A nanobody against a bacterial thiol:disulfide interchange protein

Target, thiol:disulfide interchange protein from Gammaproteobacteria (possibly one domain of it): MSPLNTGAYRLAAGLLLILALALPAHAQQQTMDGDAIWQTLEDSNWVQDGADDADRIIYTFTDPNCPYCDQFREQAAPWIEAGRVQLRHIMVGIIKRSSTPKAATILGSEDPEAKLAENRKAYESGGIEPDEALVKEAEGQVRENNFLMRDLGARATPTTIYWDGNGELAAKQGAPRPREMPAIMGSQKPE
Starting binder, a nanobody of 118 residues: QVQLVESGGGLVQPGGSLRLSCVDSRSSISLYINNWYRQAPGKERELVAALFFTGRAKYADSVKGRFTISRDNAKNTVYLQMRDLKPEDTAVYYCNLLTIERLSDGPWGQGTQVTVSS

Predicted complex (target, then binder):
């Protein structure tokens, strides 16, 4: 009899401690399927939009030429500006031939958040102009993101991935309806 | 309705190898994210490996380098190749399929028992 001296005892205790330390706020947000996917999203090539210290992180696949991506960002603005949500844009290039060059220009710029905002502000006039040097530097990152989008079976932009109220990882393909926004953003719309 | 059948488990000595198989007779595994889980007695079920659409895989730290997940679309089968097995790998192993519309686990089949004994 040596149940206290077995590696299983130490491994079990260590497993519980590691799991607790690796999961940020709540054990229930940590379905193991969700954790694997979430880590993959975190490791992807994304652009931060919102405060560094926002309590809620959400990933969205964003194409620079996507009108519904622009619509979604406008709907999310109150939460982002209030500092409640950090939206992480996984830049993809799937809608037009110019999408990959624009996405690469955004990802490769000195301030990707500002470049993405510039593209949104210029959306009605065709968005930003691609920068050839930045395209060469970062187009590989966009192609990796395109593969990730296909990895997850996401077929449209925006596709937004978030933890729901039950602690399960969920996705919304396409622009959410306004009534769906509080669940995705994790709180009622700020005033 | 998804119907998953796990097989390939058994009794093996430490350091041995097994290959687990997962077959779904009702749907194409290429339309899903393919996962392997395990549950040891008295413990919660844990993800062991995930295989994404493009063939990218992710592994639990405890099995990285020893386990390999793969699929054969022609045979509609997902595999978990386990090498250098340890007593700590003793568990019932389950496969599961996820879609982008539902990124949560379940329902579960009966699984296949792997026992690593000295």
């Amino acid at each position: 009899m040596s149940p206290l001296n077995t590696g299983a005892y130490r491994l079990a205790a260590g497993l519980l401690l590691i799991l607790a330390l690796a999961l940020p706020a709540h054990a229930q947000q940590q379905t193991m399927d969700g954790d694997a996917i979430w880590q993959t999203l975190e490791d992807s090539n994304w652009v931060q939009d919102g405060a560094d210290d926002a309590d809620r992180i959400i990933y969205t696949f964003t194409d620079p030429n996507c009108p519904y991506c622009d619509q979604f960002r406008e709907q999310a603005a109150p939460w982002i500006e209030a500092g409640r949500v950090q939206l992480r844009h996984i830049m993809v290039g799937i809608i037009k031939r110019s999408s990959t060059p624009k996405a690469a220009t955004i990802l490769g710029s000195e301030d990707p958040e500002a470049k993405l905002a510039e593209n949104r502000k210029a959306y009605e006039s065709g968005g930003i102009e691609p920068d050839e040097a930045l395209v060469k530097e970062a187009e590989g990152q966009v192609r990796e993101n395109n593969f990730l989008m296909r990895d997850l079976g996401a077929r449209a932009t925006p596709t937004t991935i978030y933890w729901d109220g039950n602690g399960e990882l969920a996705a919304k393909q396409g622009a959410p309806r306004p009534r769906e926004m509080p669940a995705i953003m994790g709180s009622q719309k700020p005033e | 309705q998804v119907q998953l059948v796990e097989s390939g488990g058994g009794l093996v000595q430490p350091g041995g190898s097994l290959r687990l198989s997962c077959v779904d007779s009702r749907s194409s595994i290429s339309l899903y994210i393919n996962n392997w889980y395990r549950q040891a007695p008295g413990k919660e079920r844990e993800l062991v490996a995930a295989l994404f659409f493009t063939g990218r895989a992710k592994y639990a730290d405890s099995v990285k380098g020893r386990f390999t997940i793969s699929r054969d679309n022609a045979k509609n089968t997902v595999y978990l190749q386990m090498r250098d097995l340890k007593p700590e790998d003793t568990a019932v192993y389950y496969c599961n399929l996820l879609t982008i519309e539902r990124l949560s686990d379940g329902p579960w089949g009966q699984g296949t028992q792997v026992t690593v004994s000295s």

Q: Where does the binder sit, and how is it judged?
A: The structures and the rankings here all come from a prediction model; nothing has been measured in an assay. The modelled site on the target combines helix residues such as A36, Q39, D43, R150, D151 and L152 with strand residues such as I161, E168, L169 and A171. It is therefore part greasy and part charged. In the starting binder, I33 (CDR1) lies against target L152, while F52, F53 and T54 (CDR2) gather around target D151. In CDR3, I100 meets L152, G153 and A171, L103 meets L169, and D105 sits close to target D33, a residue of the same charge. Residues are numbered sequentially along each chain. Below, "the template" is the best design so far, and each mutant is compared with it.

1. Q: What happens with I33L in CDR1, F53V in CDR2 and L103Y in CDR3, all made together?
A: The mutant ranks worse, and the template stays. In the template, I33 touches target L152, F53 covers D151, L152 and G153, and L103 rests on L169. The model finds no settled placement for the mutant, so its new contacts cannot be read. Tyrosine's bulk and polar hydroxyl may suit the greasy L169 area poorly, but the three replacements cannot be separated.

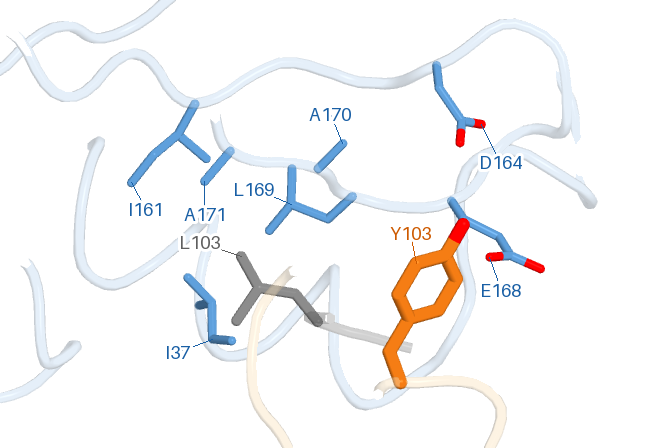
L103Y laid onto the earlier design's pose, near target I161, L169 and A171, with the old side chain gray, the new one orange and the target's residues blue. Each close-up shows one of several predicted models, with close polar atoms joined by dashes; a bond that most other predictions lack is treated as absent in the text.

2. Q: And if I33T is paired with L103I?
A: By the model, this mutant is less likely to bind, so the template is kept. I33 and L103 again start out against target L152 and L169, and again the new pose is too uncertain to interpret. Threonine is more polar than isoleucine, which may weaken the contact with L152. L103I keeps a greasy side chain, and its own share of the result is unknown.

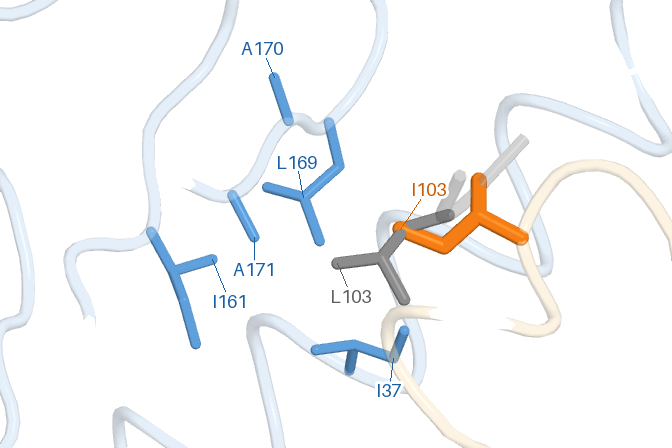
L103I beside target I37, I161, L169, A170 and A171.

3. Q: What do F52Y and R56G in CDR2 do alongside S104G in CDR3?
A: Predicted affinity falls, and the template is unchanged. F52 lies on target D151 and L152, R56 only grazes D151, and S104 touches E168. Both glycines remove a side chain, which probably costs contact, though the mutant has no reliable pose to confirm it.

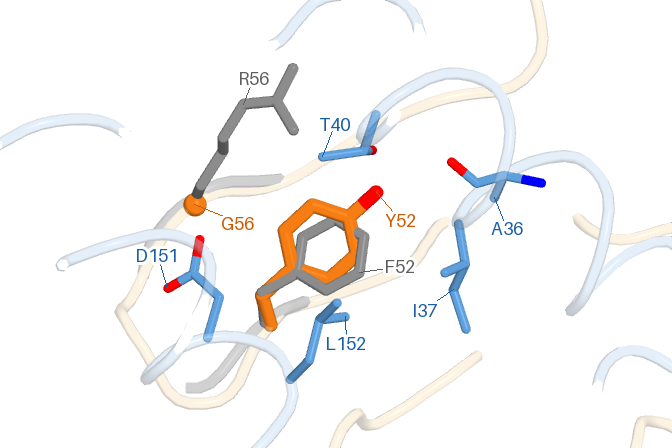
F52Y and R56G laid onto the earlier design's pose, near target A36, I37, T40, D151 and L152.

4. Q: What follows from L98M and D105H, both in CDR3?
A: The mutant ranks better and becomes the template. M98 keeps the contact L98 had with target D33. D105 had a backbone H-bond to D33 but also placed a second negative charge beside it; H105 merely brushes D33. Relief from that repulsion is a likely reason, although L98M came along too.

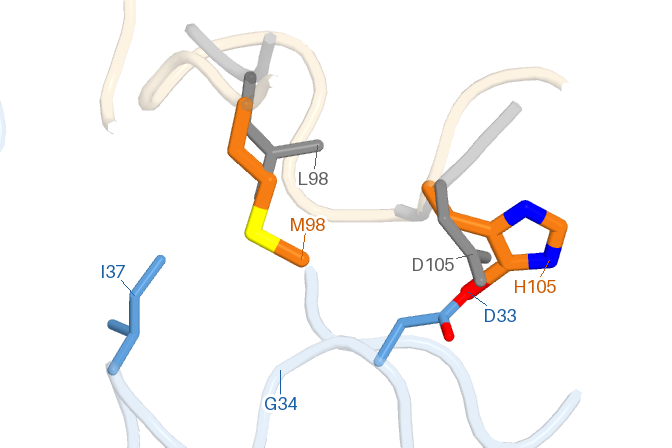
D105H and L98M near target D33, G34 and I37.

5. Q: How does the template respond to K58H in CDR2 with E101N in CDR3?
A: It ranks worse with them, so neither is carried forward. K58 forms a salt bridge with target D43, whereas H58 rests on Q39 instead. E101 bridges to R155 and H-bonds to Q173; N101 keeps only the H-bond. The loss of two charge pairs plausibly outweighs a new contact between I100 and target I161, but the whole pose also shifts.

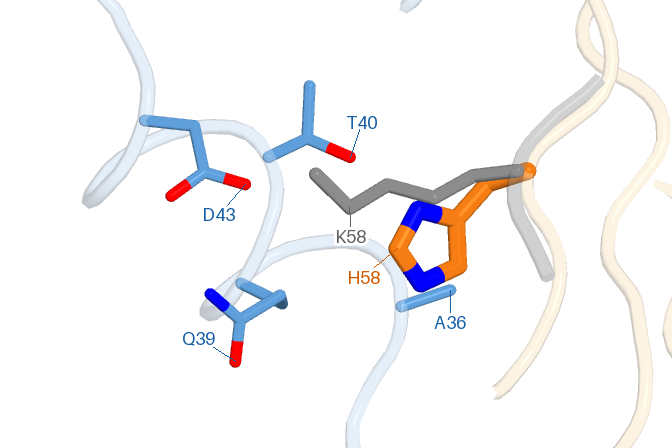
K58H near target A36, Q39, T40 and D43.

6. Q: What if I33T is joined by K58T?
A: Binding is predicted to be less likely, and the template remains. T33 gives up target L152 for a faint touch on D151, and T58 holds no steady contact where K58 had bridged to D43. F53 also loses L152. Uncharged threonine cannot replace lysine's salt bridge, which probably accounts for part of the fall.

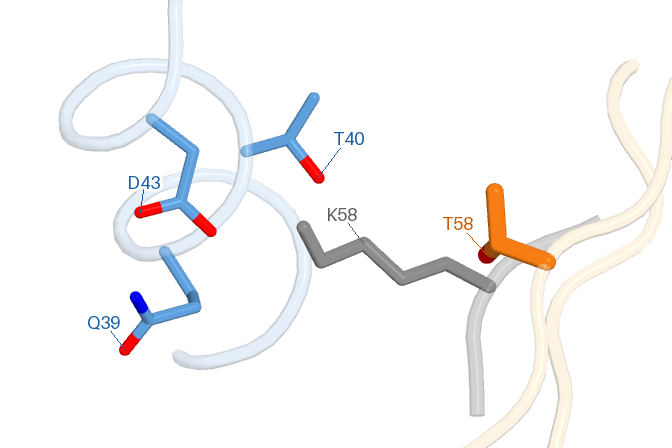
K58T near target Q39, T40 and D43.

7. Q: What is the effect of T54Q and R56I in CDR2 together with L103Y in CDR3?
A: Predicted affinity falls by a large margin, and the template stands. T54 had touched target R150 and D151 and H-bonded to D151, R56 had a salt bridge with D151, and L103 lay on I161, L169 and A170. The mutant's pose is unresolved. Isoleucine has no charge to offer D151, a likely cost, but any of the three could be to blame.

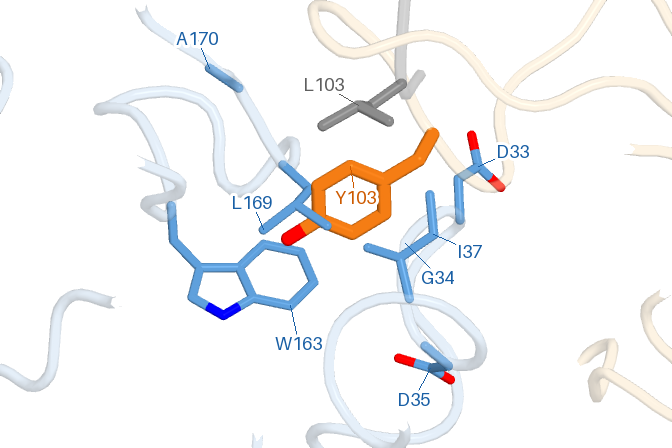
L103Y laid onto the earlier design's pose, near target I37, W163, L169 and A170.

8. Q: How does the model judge F52G and T54P in CDR2 with I100T in CDR3?
A: It ranks this mutant far worse, so the template does not change. F52 covers target D151 and L152, T54 H-bonds to D151, and I100 reaches L152, G153, A154 and A171. Where the replacements would settle is unclear. Two large greasy side chains shrink at once, which probably strips away buried contact.

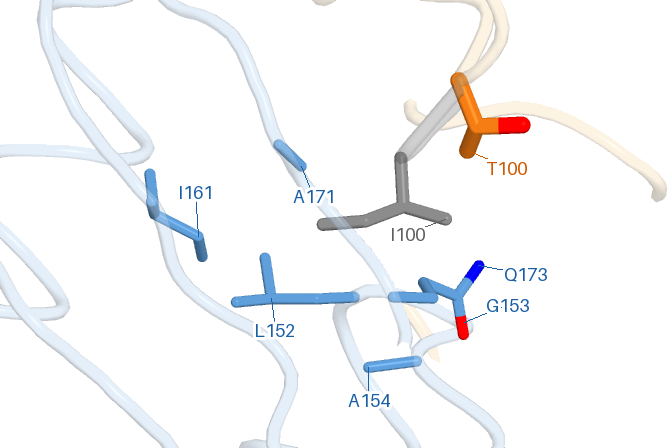
I100T laid onto the earlier design's pose, near target L152, G153, A154, I161 and A171.

9. Q: What comes of A50Y and R56I, both in CDR2?
A: The mutant ranks worse and is set aside. A50 lightly touches target A36, and R56 has its salt bridge with D151. No dependable pose emerges. Tyrosine is far larger than alanine and may crowd this spot, while I56 cannot make the salt bridge; the model does not say which matters more.

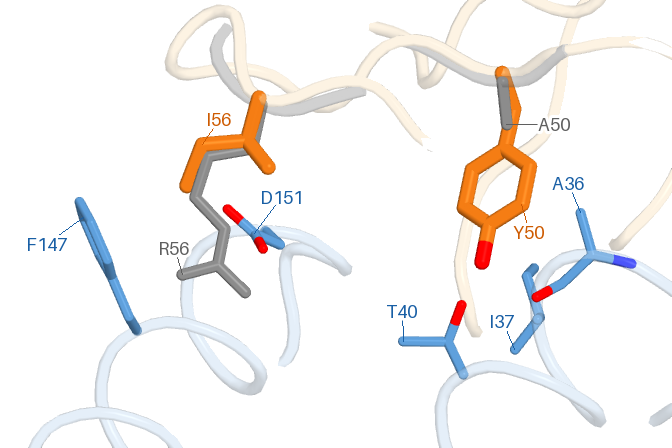
A50Y and R56I laid onto the earlier design's pose, near target A36, I37, T40, F147 and D151.

10. Q: What about F52L with R56H, again in CDR2?
A: This one is much less likely to bind, by the model, and the template holds. F52 starts on target D151 and L152, and R56 pairs with D151. The new arrangement is not predicted with confidence. Leucine is greasy but smaller than phenylalanine and not aromatic, so it may fill the space less well; R56H could contribute as well.

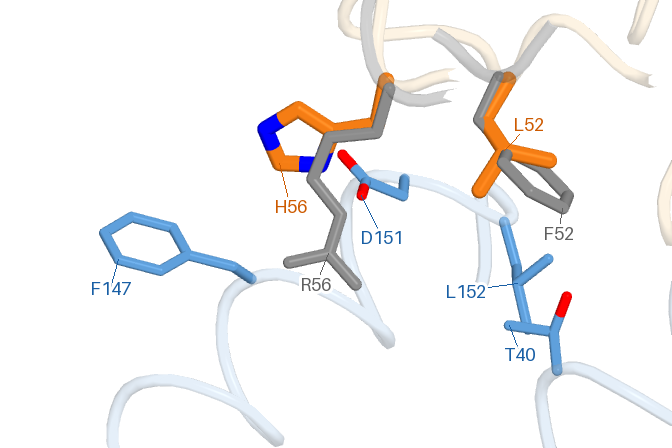
F52L and R56H near target T40, F147, D151 and L152.

11. Q: What do F53L, R56S and K58R do together in CDR2?
A: Predicted affinity rises by a large margin, and the mutant becomes the template. L53 keeps the backbone H-bonding with target D151 but leaves L152 and G153. S56 swaps a salt bridge with D151 for an H-bond. R58 keeps the salt bridge with D43 and adds H-bonds to Q39 and T40, while F52 newly reaches A36 and I37. The extra reach of R58 is a plausible cause, though the three are not tested apart.

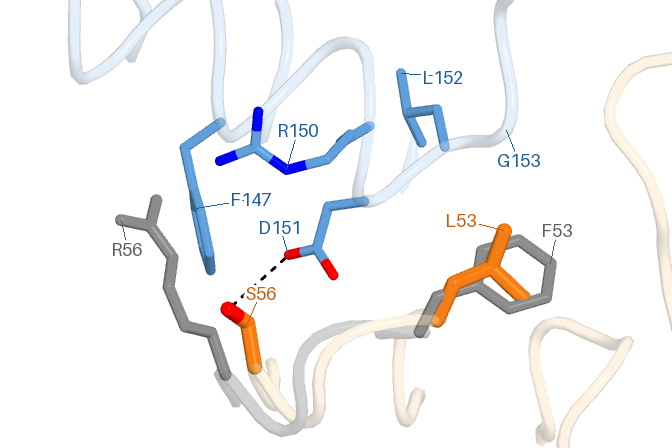
F53L and R56S near target F147, R150, D151, L152 and G153.

12. Q: How do I100E and E101I, neighbors in CDR3, fare?
A: The mutant ranks far worse, and the template is retained. I100 lies on target G153 and A171, while E101 H-bonds to Q173. The mutant's contacts cannot be read with confidence. A charged glutamate is likely a poor fit for the greasy surroundings of I100, and I101 cannot H-bond to Q173 through its side chain.

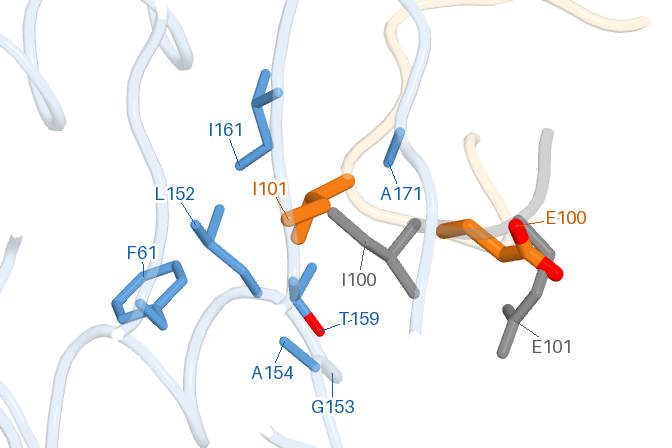
I100E and E101I laid onto the earlier design's pose, near target F61, L152, G153, I161 and A171.

13. Q: What changes with L31V in CDR1 and T54E in CDR2?
A: The mutant ranks better and is the new template. Residue 31 has no steady target contact before or after. E54 stays on target F147 and D151, keeps the backbone H-bond to D151 and adds R150, but drops a further H-bond to D151. Attraction between E54 and the positive R150 may help.

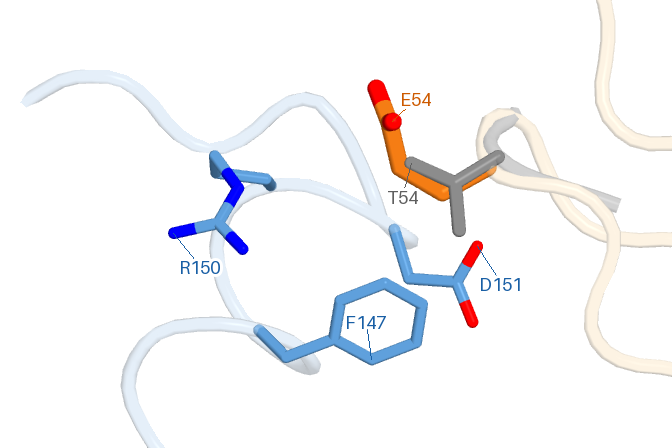
T54E near target F147, R150 and D151.

14. Q: And S56D with R58Y, both in CDR2?
A: Predicted affinity drops sharply, and the template is untouched. D56 brings a negative charge up to target D151, where S56 had H-bonded. Y58 still lies on A36 and Q39 but loses the H-bond to Q39 and the salt bridge with D43. Both replacements worsen the charge match, a probable reason for the fall.

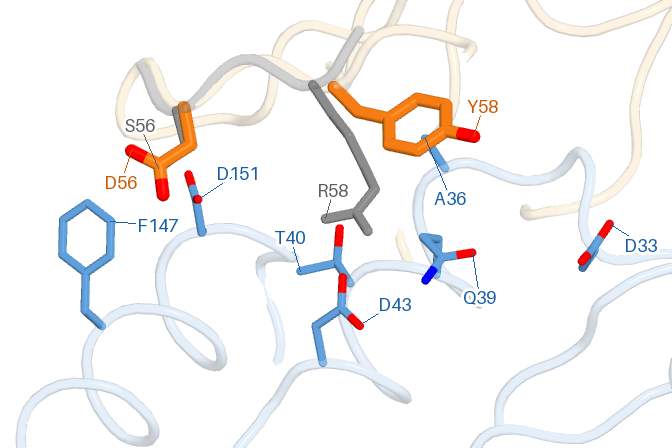
R58Y and S56D near target A36, Q39, T40, D43, F147 and D151.

15. Q: What do N34S in CDR1 and M98L in CDR3 bring?
A: The model ranks this mutant better, so both are kept. Residue 34 has no steady target contact in either version. M98 lightly touches target D35 and I37, and L98 only I37. These contacts do not explain the gain.

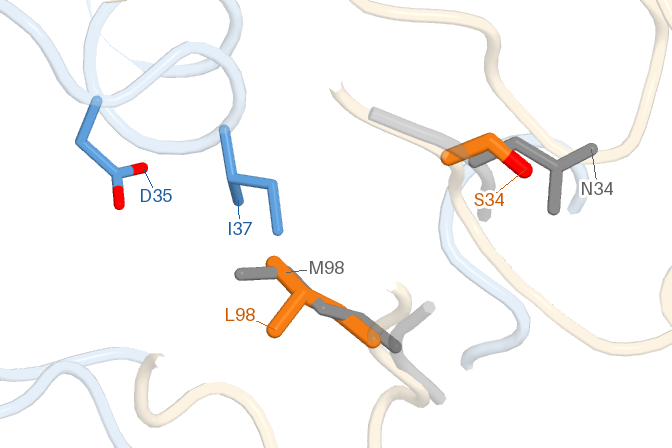
M98L and N34S near target D35 and I37.

Q: Which design ends up best?
A: The last mutant does, and the model ranks it far better than the starting binder, with a confidently predicted interface. It differs from the start by L31V, N34S, F53L, T54E, R56S, K58R and D105H; position 98 is leucine again.

Final design: QVQLVESGGGLVQPGGSLRLSCVDSRSSISVYISNWYRQAPGKERELVAALFLEGSARYADSVKGRFTISRDNAKNTVYLQMRDLKPEDTAVYYCNLLTIERLSHGPWGQGTQVTVSS

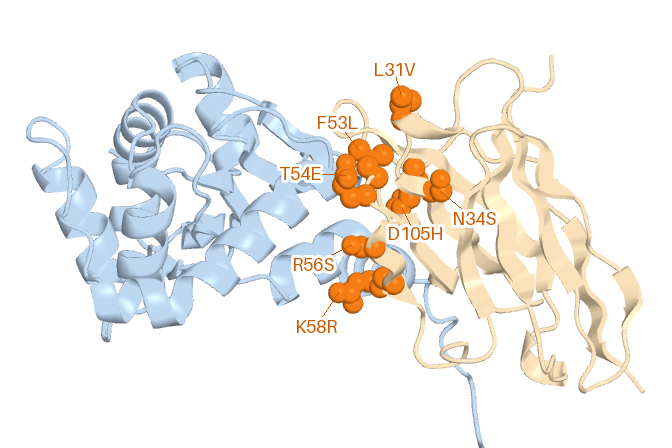
The whole final complex, with the target pale blue, the binder pale orange and the side chains that differ from the start as orange spheres.

Q: What does this target want from a binder?
A: The predictions favor greasy side chains at I33, F52, I100 and L103, facing target L152, the A36 and I37 patch, and the strand around L169 to A171. Every replacement tried at these four positions ranked worse, but always in company, so no single one is proven harmful. Position 58 is best filled by a positive side chain that can pair with target D43: arginine appears in a large gain, while histidine, threonine and tyrosine all came with losses. Around D151, small S56 serves well in the final design, so a salt bridge there seems dispensable, whereas S56D was part of a steep fall. At position 54, glutamate beside R150 is favored over threonine, with L31V as a silent partner. At position 105, histidine is preferred to an aspartate facing D33, though L98M arrived with it. E101 is best left alone, since both mutants that changed it ranked worse. What to avoid, then, is extra negative charge near D33 or D151, and polar or shrunken side chains where the greasy contacts lie.